# Nanobody design against deoxynucleoside monophosphate kinase

Target, deoxynucleoside monophosphate kinase: MSDRLIIGLAGYARSGKNEAAEALVQYGWRQAAFADKLKDFLYALDPLIPGHWGAGNLRLRKLVDSAGWDYAKVTYPEVRALLQRAGTEAGRKVLGENVWVDALFREHADAPALVITDVRFPNEARAVSEQGGVLIRVERPGTGPARDRAGRVHESEVALDGWAYDHTLVNDGSVRDLHLKLYGVADLVQLSQV

Starting nanobody, numbered sequentially rather than by an antibody scheme: EVQLVESGGGVVQPGGSLRLSCAASGSFIRGSVLAWYRQAPGKQRELVALISTDGDIHSADSVKGRFTISRVNAKDTVYLQMNSLRPEDTALYYCYMDTDDDVDDFQYWGQGTLVTVSS

Backbone model:
């Protein structure tokens, strides 16, 4: 049994997972996402991004350094497309399903308390459990899996339906209510380690 | 089931001010990328202002110093304060939210609220 505390958060995109994670960060937990390593990979690759409407082409690093990932994804369609292709088609399908998982745990090996906000696939859920972590589903009543513009549900939204989570948090109140519920589970996790 | 509803548009004289509001339902806005876009007749939709998940703000050069995006997470509402309005600011203004920070296409748009700047 490691002295490390690891919590993995799962749930549909609209469930409030990132909001829940902020409660733990306030307690000094390190927040991480498997997608962070994908972003690091693309940043290092530094591909040329096609400009749009009146703009010339530019390098991804320059775009991200000047404006951040959120701006880049929202305003340059190729950035979002690269994230999708590199994450699944190149990463998971070519290099193995655990490529981003292994990278995350290697980077955060020194963290005494780690919360992972984007557990979406069975291999990711298993990896959290194998590290001695606790898997928590965040549910918002009345929400289902997110759909794209064509009404399609991405596999990542439903791949963990029916998974045997350690805890389920129902997000049916205020942000503070959600935070208090997660503090309660985190206290239980800490006590079980003792 | 995520819905974005804009309000606050109207007719205003040059030099005037308006405050646009966008109320979200069916999702938190905390942790999302929020933005305002506009589309003038005969023109392409353009970004006006964006607030990132970490709070960084980006504004189009044409509105810098005049327009301010903000959010109140407790109300699930994003705002656009528009000052020193000009006739070229006349457009349909759209609220935008991206509720997922990974590679999926979870992008939401409001219906738009019309702003007309005329003497």
């Amino acid at each position: 049994m490691s002295d490390r505390l690891i919590i993995g958060l799962a749930g549909y995109a609209r469930s409030g997972k990132n909001e829940a994670a902020e409660a733990l960060v306030q307690y000094g937990w390190r927040q991480a996402a498997f997608a962070d390593k994908l972003k690091d990979f693309l940043y290092a690759l530094d591909p040329l991004i096609p400009g749009h409407w009146g703009a010339g082409n530019l390098r991804l690093r320059k775009l991200v350094d000047s404006a951040g990932w959120d701006y880049a994804k929202v305003t340059y369609p190729e950035v979002r497309a690269l994230l999708q292709r590199a994450g699944t088609e190149a990463g998971r399908k070519v290099l193995g399903e655990n490529v981003w998982v292994d990278a995350l745990f290697r980077e955060h090996a020194d963290a005494p308390a780690l919360v992972i906000t984007d557990v979406r696939f069975p291999n990711e859920a298993r990896a959290v459990s194998e590290q001695g972590g606790v898997l928590i589903r965040v549910e918002r009543p009345g929400t289902g899996p997110a759909r794209d513009r064509a009404g399609r549900v991405h596999e990542s939204e439903v791949a963990l339906d029916g998974w045997a989570y350690d805890h389920t948090l129902v997000n049916d109140g205020s942000v503070r209510d959600l935070h208090l519920k997660l503090y309660g589970v985190a206290d239980l996790v800490q006590l079980s380690q003792v | 089931e995520v819905q974005l509803v804009e309000s606050g548009g109207g007719v205003v004289q040059p030099g005037g001010s308006l405050r646009l509001s966008c109320a979200a339902s069916g999702s938190f806005i905390r942790g999302s990328v929020l933005a305002w876009y506009r589309q003038a007749p005969g023109k392409q939709r353009e970004l006006v202002a964006l607030i990132s998940t970490d709070g960084d703000i980006h504004s189009a050069d044409s509105v810098k110093g005049r327009f301010t995006i903000s959010r109140v997470n407790a109300k699930d509402t994003v705002y656009l304060q528009m000052n020193s309005l000009r006739p070229e600011d006349t457009a349909l203004y759209y609220c935008y939210m991206d509720t997922d920070d990974d590679v999926d296409d979870f992008q939401y748009w409001g219906q738009g609220t019309l702003v007309t700047v005329s003497s």

All structures and binding outcomes here were computed, with no experimental measurements behind them.

## Trial 1: S27Y

S27Y left predicted affinity essentially unchanged. In CDR1, the serine had grazed target R14 and R140, and the tyrosine rested against R14. The extra packing brought no clear benefit, so the starting nanobody remained the parent sequence.

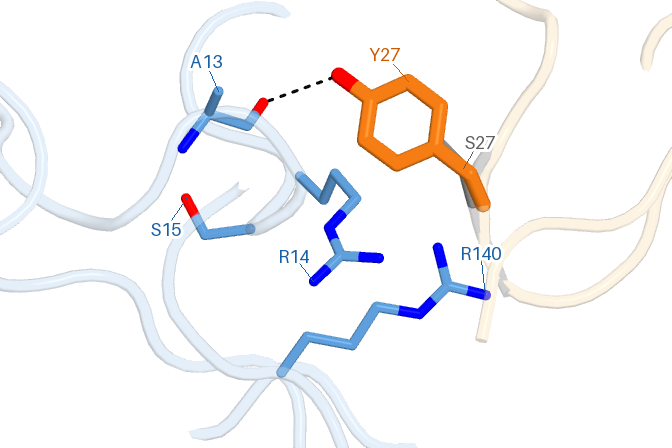
S27Y near target R14 and R140, with the old side chain gray, the new one orange and target residues blue. Throughout, dashed lines are the polar contacts of just the one model drawn; the text follows the consensus of the predictions, so the two can differ.

## Trial 2: T53S+D102F

T53S+D102F came out level in the prediction and was not kept. In CDR2, serine preserved the threonine's hydrogen bonds to target D70 but lost its packing. In CDR3, phenylalanine replaced a loosely engaged aspartate and reached target A35, K39, W69 and L83.

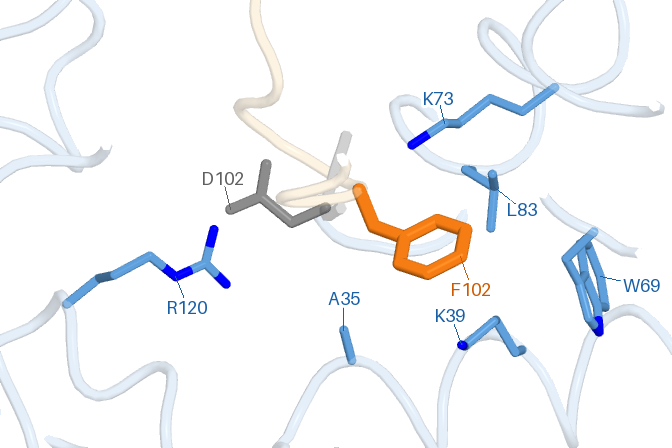
D102F among target A35, K39, W69 and L83.

## Trial 3: D54H+Y96W

D54H+Y96W was computed to be unfavorable and was dropped. Position 54 lost its faint contact with target D70. At the base of CDR3, tryptophan lay against target V74 as tyrosine had, but binder V33 no longer did. The larger ring may have crowded this patch.

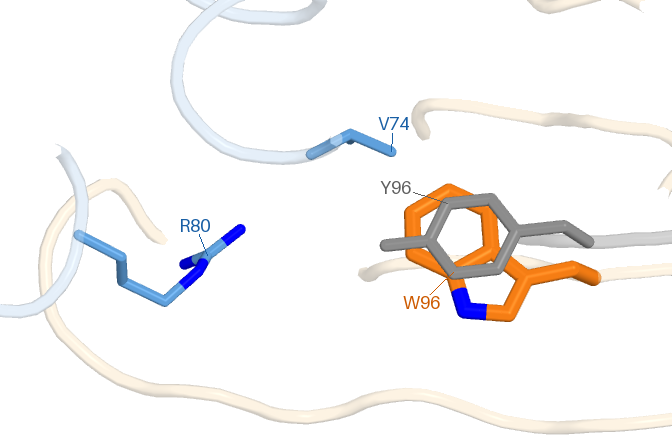
Y96W beside target V74 and R80.

## Trial 4: D105K+Q107D

D105K+Q107D came out ahead in the prediction and became the parent sequence. In CDR3, position 107 traded packing on target R80 for a salt bridge to target R149. Position 105 went from grazing R80 to lying against it, despite their now matching charges. Binder D101 also gained a backbone hydrogen bond to target R80 and a salt bridge to target R120, suggesting that the loop had resettled.

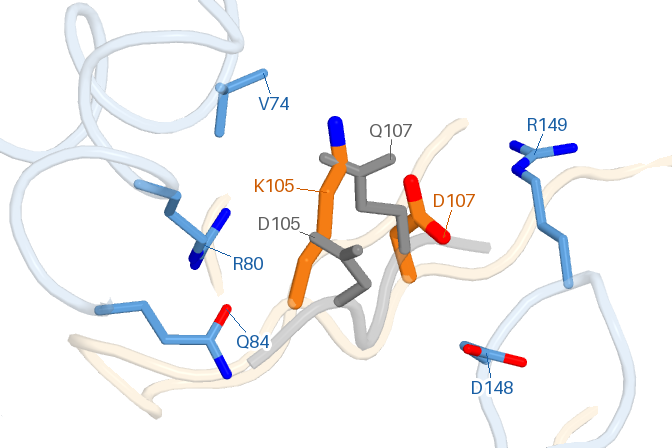
D105K+Q107D near target R80 and R149.

## Trial 5: S52A

S52A made no real difference to the prediction and was set aside. Both side chains at this CDR2 position rested against target D70, so the hydroxyl appeared dispensable.

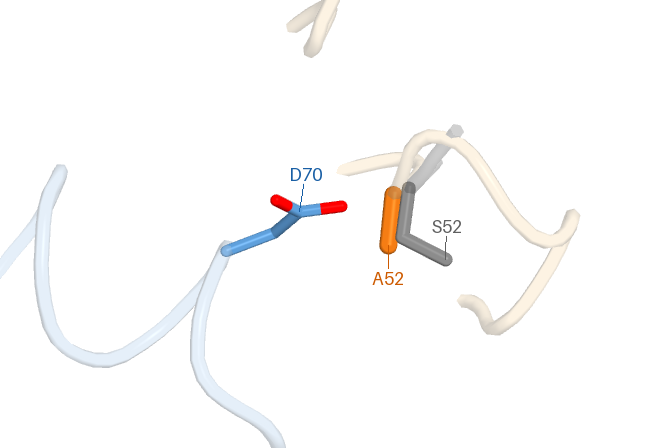
S52A beside target D70.

## Trial 6: D104H

Predicted affinity was higher with D104H, which was carried forward. Histidine gave up the aspartate's salt bridge to target R120 and hydrogen bond to target H154, but still packed against H154 and bonded to target S156. Its backbone gained a hydrogen bond to target R80, while binder K105 gained one to the backbone of target V74. A compact polar ring may have seated CDR3 better than another negative charge in this acidic stretch.

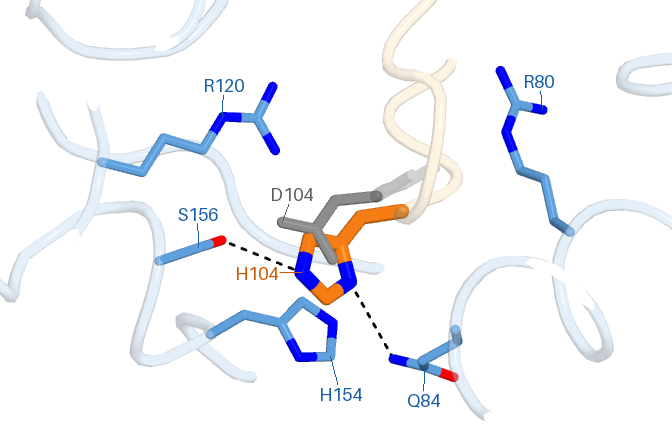
D104H among target R80, R120, H154 and S156.

## Trial 7: D101N+H104Y+K105D

D101N+H104Y+K105D fell behind in the prediction and was discarded. N101 lost the aspartate's bonds to target R80 and R120. Y104 lay against target H154 and S156 without the histidine's hydrogen bonds. D105 lost the link to target V74 but formed a salt bridge with target R80 and a hydrogen bond to target Q84. That better charge match apparently could not offset the losses.

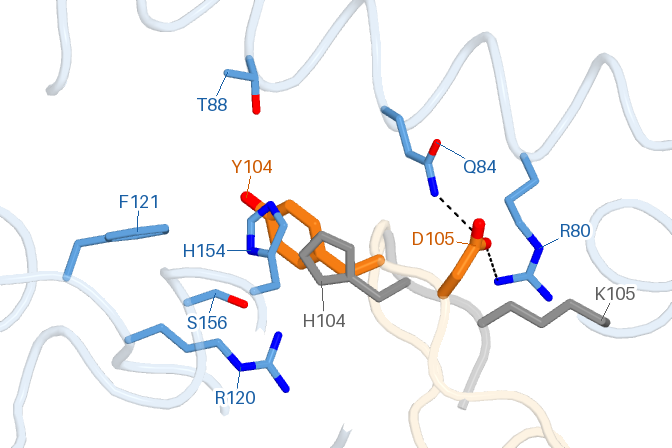
H104Y+K105D near target R80, Q84, H154 and S156.

## Trial 8: D101Q+H104W+K105L

With D101Q+H104W+K105L, predicted affinity was lower, and the parent sequence stood. Q101 only brushed the target. W104 spread over target Q84, R120, H154 and S156, and L105 stayed against target R80. All three positions lost their hydrogen bonds, for which added bulk seemed a poor substitute.

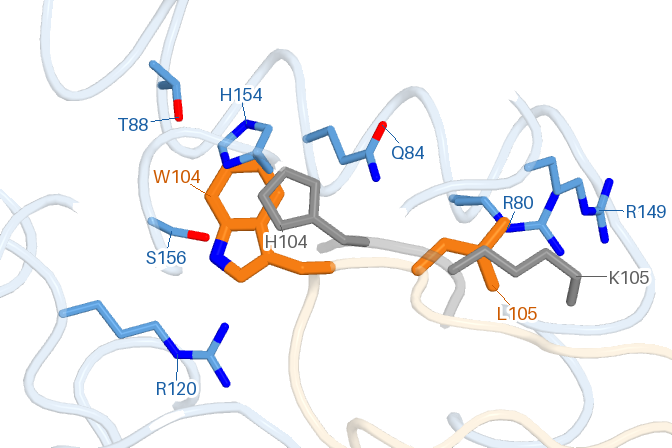
H104W+K105L near target R80, Q84, R120 and H154.

## Trial 9: H104P+F106Y

H104P+F106Y was unfavorable in the calculation and was not retained. Proline still touched target H154 but lost the hydrogen bonds to target R80 and S156. Y106 kept the phenylalanine's contacts with target A146, R147 and E157, but not A13 or H154. Binder D101 also lost its salt bridge. Either swap could have unsettled CDR3.

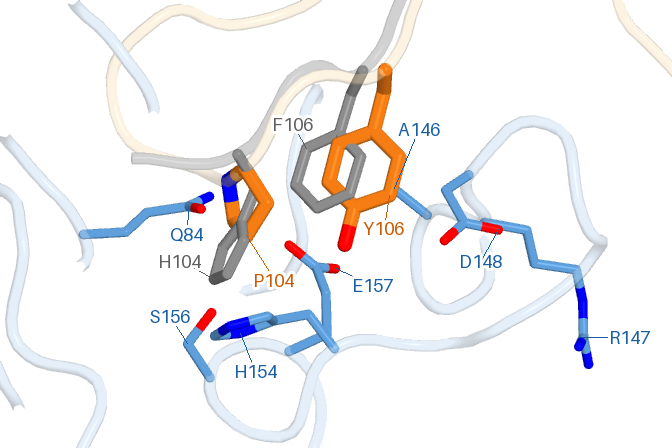
H104P+F106Y near target A146, R147, H154 and E157.

## Trial 10: D54G

D54G was computed to be neutral and was left out. Glycine removed a negative charge close to target D70, but that repulsion had apparently cost little.

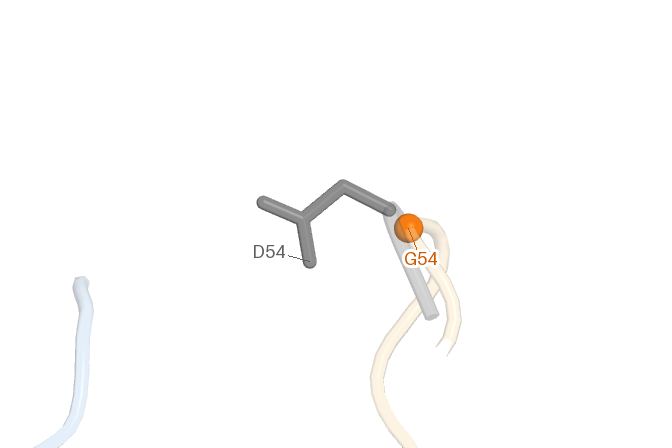
D54G, with no target residue close enough to be drawn.

## Trial 11: G26Q+L50W

G26Q+L50W came out far behind in the prediction and was rejected. In CDR1, position 26 lost its light contact with target R14 and R140. In CDR2, leucine had packed against target Y71 and V74, whereas tryptophan kept only Y71. Binder H58 also lost its hold on target A67 and Y71. Crowding by tryptophan was a plausible cause, although that swap was not tested alone.

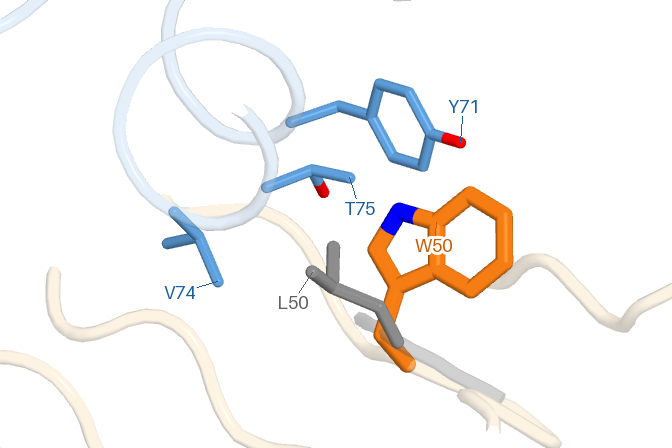
L50W beside target Y71, V74 and T75.

## Trial 12: L50I+D101M

Predicted affinity was lower for L50I+D101M, so the parent sequence stayed. Isoleucine preserved the packing against target Y71 and V74. Methionine exchanged the aspartate's bonds to target R80 and R120 for a backbone hydrogen bond to target K73, and binder H104 and K105 lost hydrogen bonds too. The contacts pointed more toward position 101.

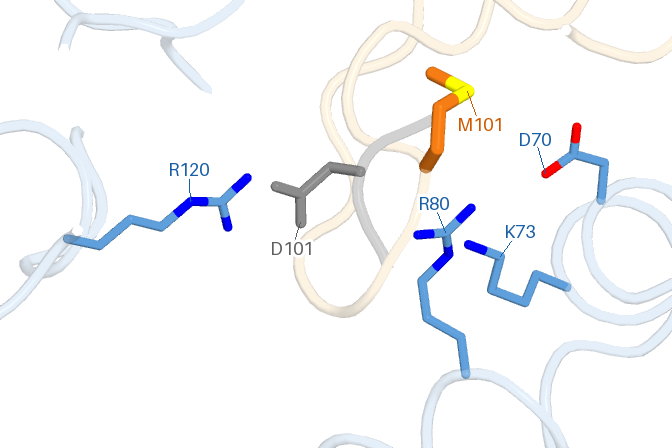
D101M near target K73, R80 and R120.

## Trial 13: D101I

D101I alone was computed to be unfavorable and was not adopted. Isoleucine touched target N18 instead of bonding to target R80 and R120, and binder K105 lost its link to target V74. Together with the earlier uncharged replacements, this suggested that the aspartate helped hold CDR3 against a basic surface.

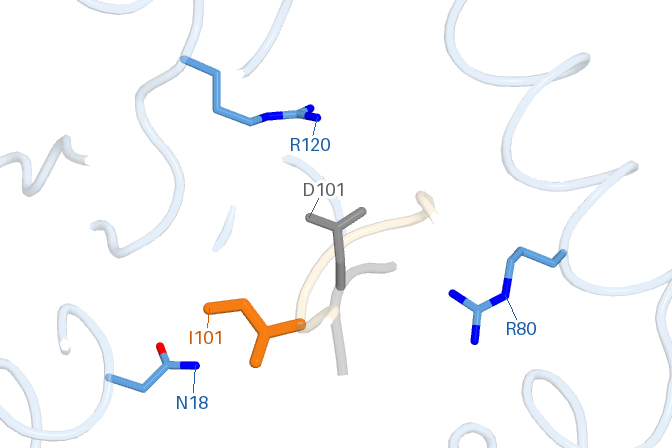
D101I near target N18, R80 and R120.

## Trial 14: G31N+D100N+V103L

G31N+D100N+V103L raised predicted affinity and became the parent sequence. In CDR1, where glycine had made no lasting contact, N31 packed against target N18 and E19 and hydrogen-bonded to target E19 and E22. N100 gave up a salt bridge to target K73 but escaped repulsion from target D70 and hydrogen-bonded to both, as an amide can. Valine at 103 had rested on target Q84, whereas leucine reached target L83 and R120 and bonded to Q84 through its backbone. No swap could be credited individually.

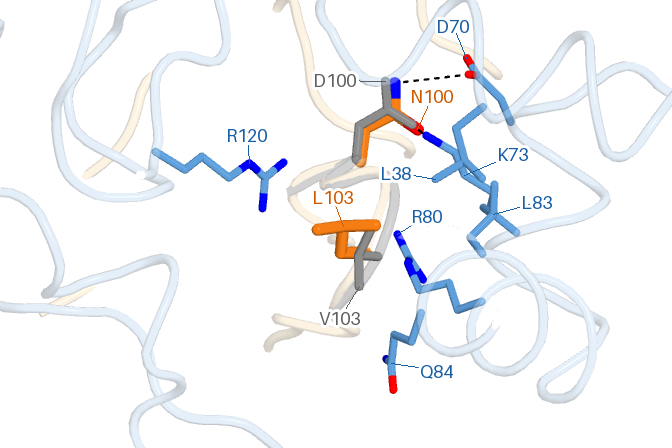
D100N+V103L near target D70, K73, L83, Q84 and R120.

## Trial 15: Y108S

The prediction barely moved with Y108S, which was not kept. At the end of CDR3, serine retained the hydrogen bond to target R14. The ring's packing and binder E1's salt bridge to that arginine disappeared at little apparent cost.

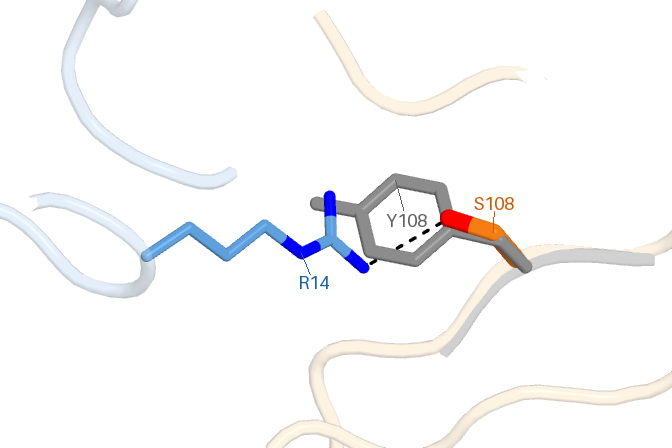
Y108S beside target R14.

## Trial 16: F28S+H58L+D102H

F28S+H58L+D102H came out behind in the prediction and was dropped. In CDR1, serine lost most of the phenylalanine's contact with target E19, N171, S174 and V175. In CDR2, L58 still packed but could not hydrogen-bond to the backbone of target A67. H102 avoided repulsion from target D118, yet replaced salt bridges to target K39 and K73 with a hydrogen bond to K39. Any of these losses could have mattered.

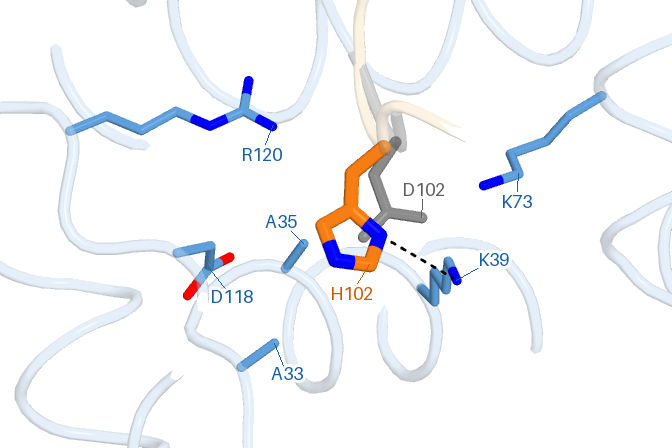
D102H among target A35, K39, K73 and D118.

## Trial 17: T53S+H104P+K105P

T53S+H104P+K105P lowered predicted affinity, leaving the parent sequence in place. S53 kept the hydrogen bonds to target D70. The prolines still touched the target but lost the bonds to its R80, S156 and V74, and binder N100 lost hydrogen bonds as well. Proline stiffens the backbone and cannot donate a hydrogen bond, which probably suited this loop poorly.

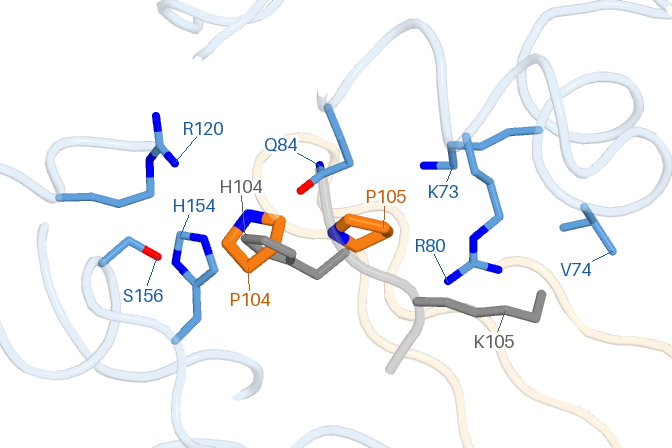
H104P+K105P near target V74, R80, H154 and S156.

## The final design and what the target favored

The best design came from trial 14 and carried G31N+D100N+V103L+D104H+D105K+Q107D. It came out far ahead of the start in the prediction, with a confidently modelled interface.

Final sequence: EVQLVESGGGVVQPGGSLRLSCAASGSFIRNSVLAWYRQAPGKQRELVALISTDGDIHSADSVKGRFTISRVNAKDTVYLQMNSLRPEDTALYYCYMDTNDDLHKFDYWGQGTLVTVSS

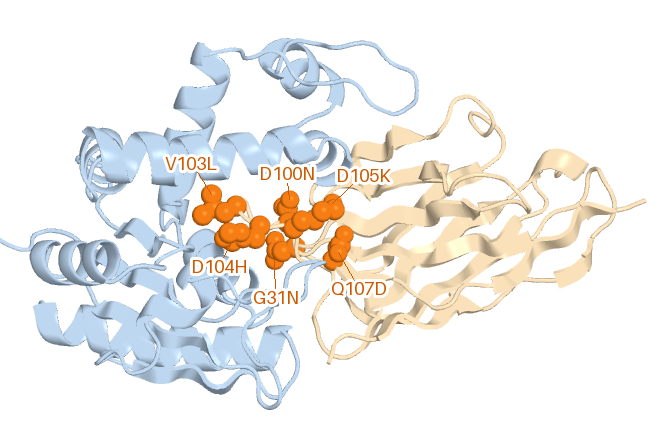
The final complex, with the target pale blue, the binder pale orange and side chains that differ from the start as orange spheres.

The predictions favored a CDR3 that combined polar bonds with moderate packing. The clearest evidence, from single swaps, supported aspartate at 101, facing target R120, and histidine at 104, beside target H154 and S156. Swaps made in groups supported a neutral amide at 100 between target D70 and K73, leucine at 103 against target L83, and K105 with D107, although the latter's salt bridge was absent from the final model. Binder D98 paired with target R80, binder D102 with target K39 and K73, and binder F106 supplied an aromatic ring against target A146, R147 and H154.

In CDR1, the favored design placed an aromatic F28 against target N171 and V175, with hydrogen-bond donors R30 and N31 toward target E19 and E22. In CDR2, it used a medium-sized aliphatic residue at 50 against target Y71 and V74, a hydroxyl at 53 for target D70, and H58 to bond to target A67. Binder positions 27, 52, 54 and 108 tolerated the single swaps tried.

The predictions argued against removing the charge at binder position 101. Less directly, since these swaps came with others, they disfavored tryptophan at 50 or 96, larger aromatics at 104, and proline at 104 or 105.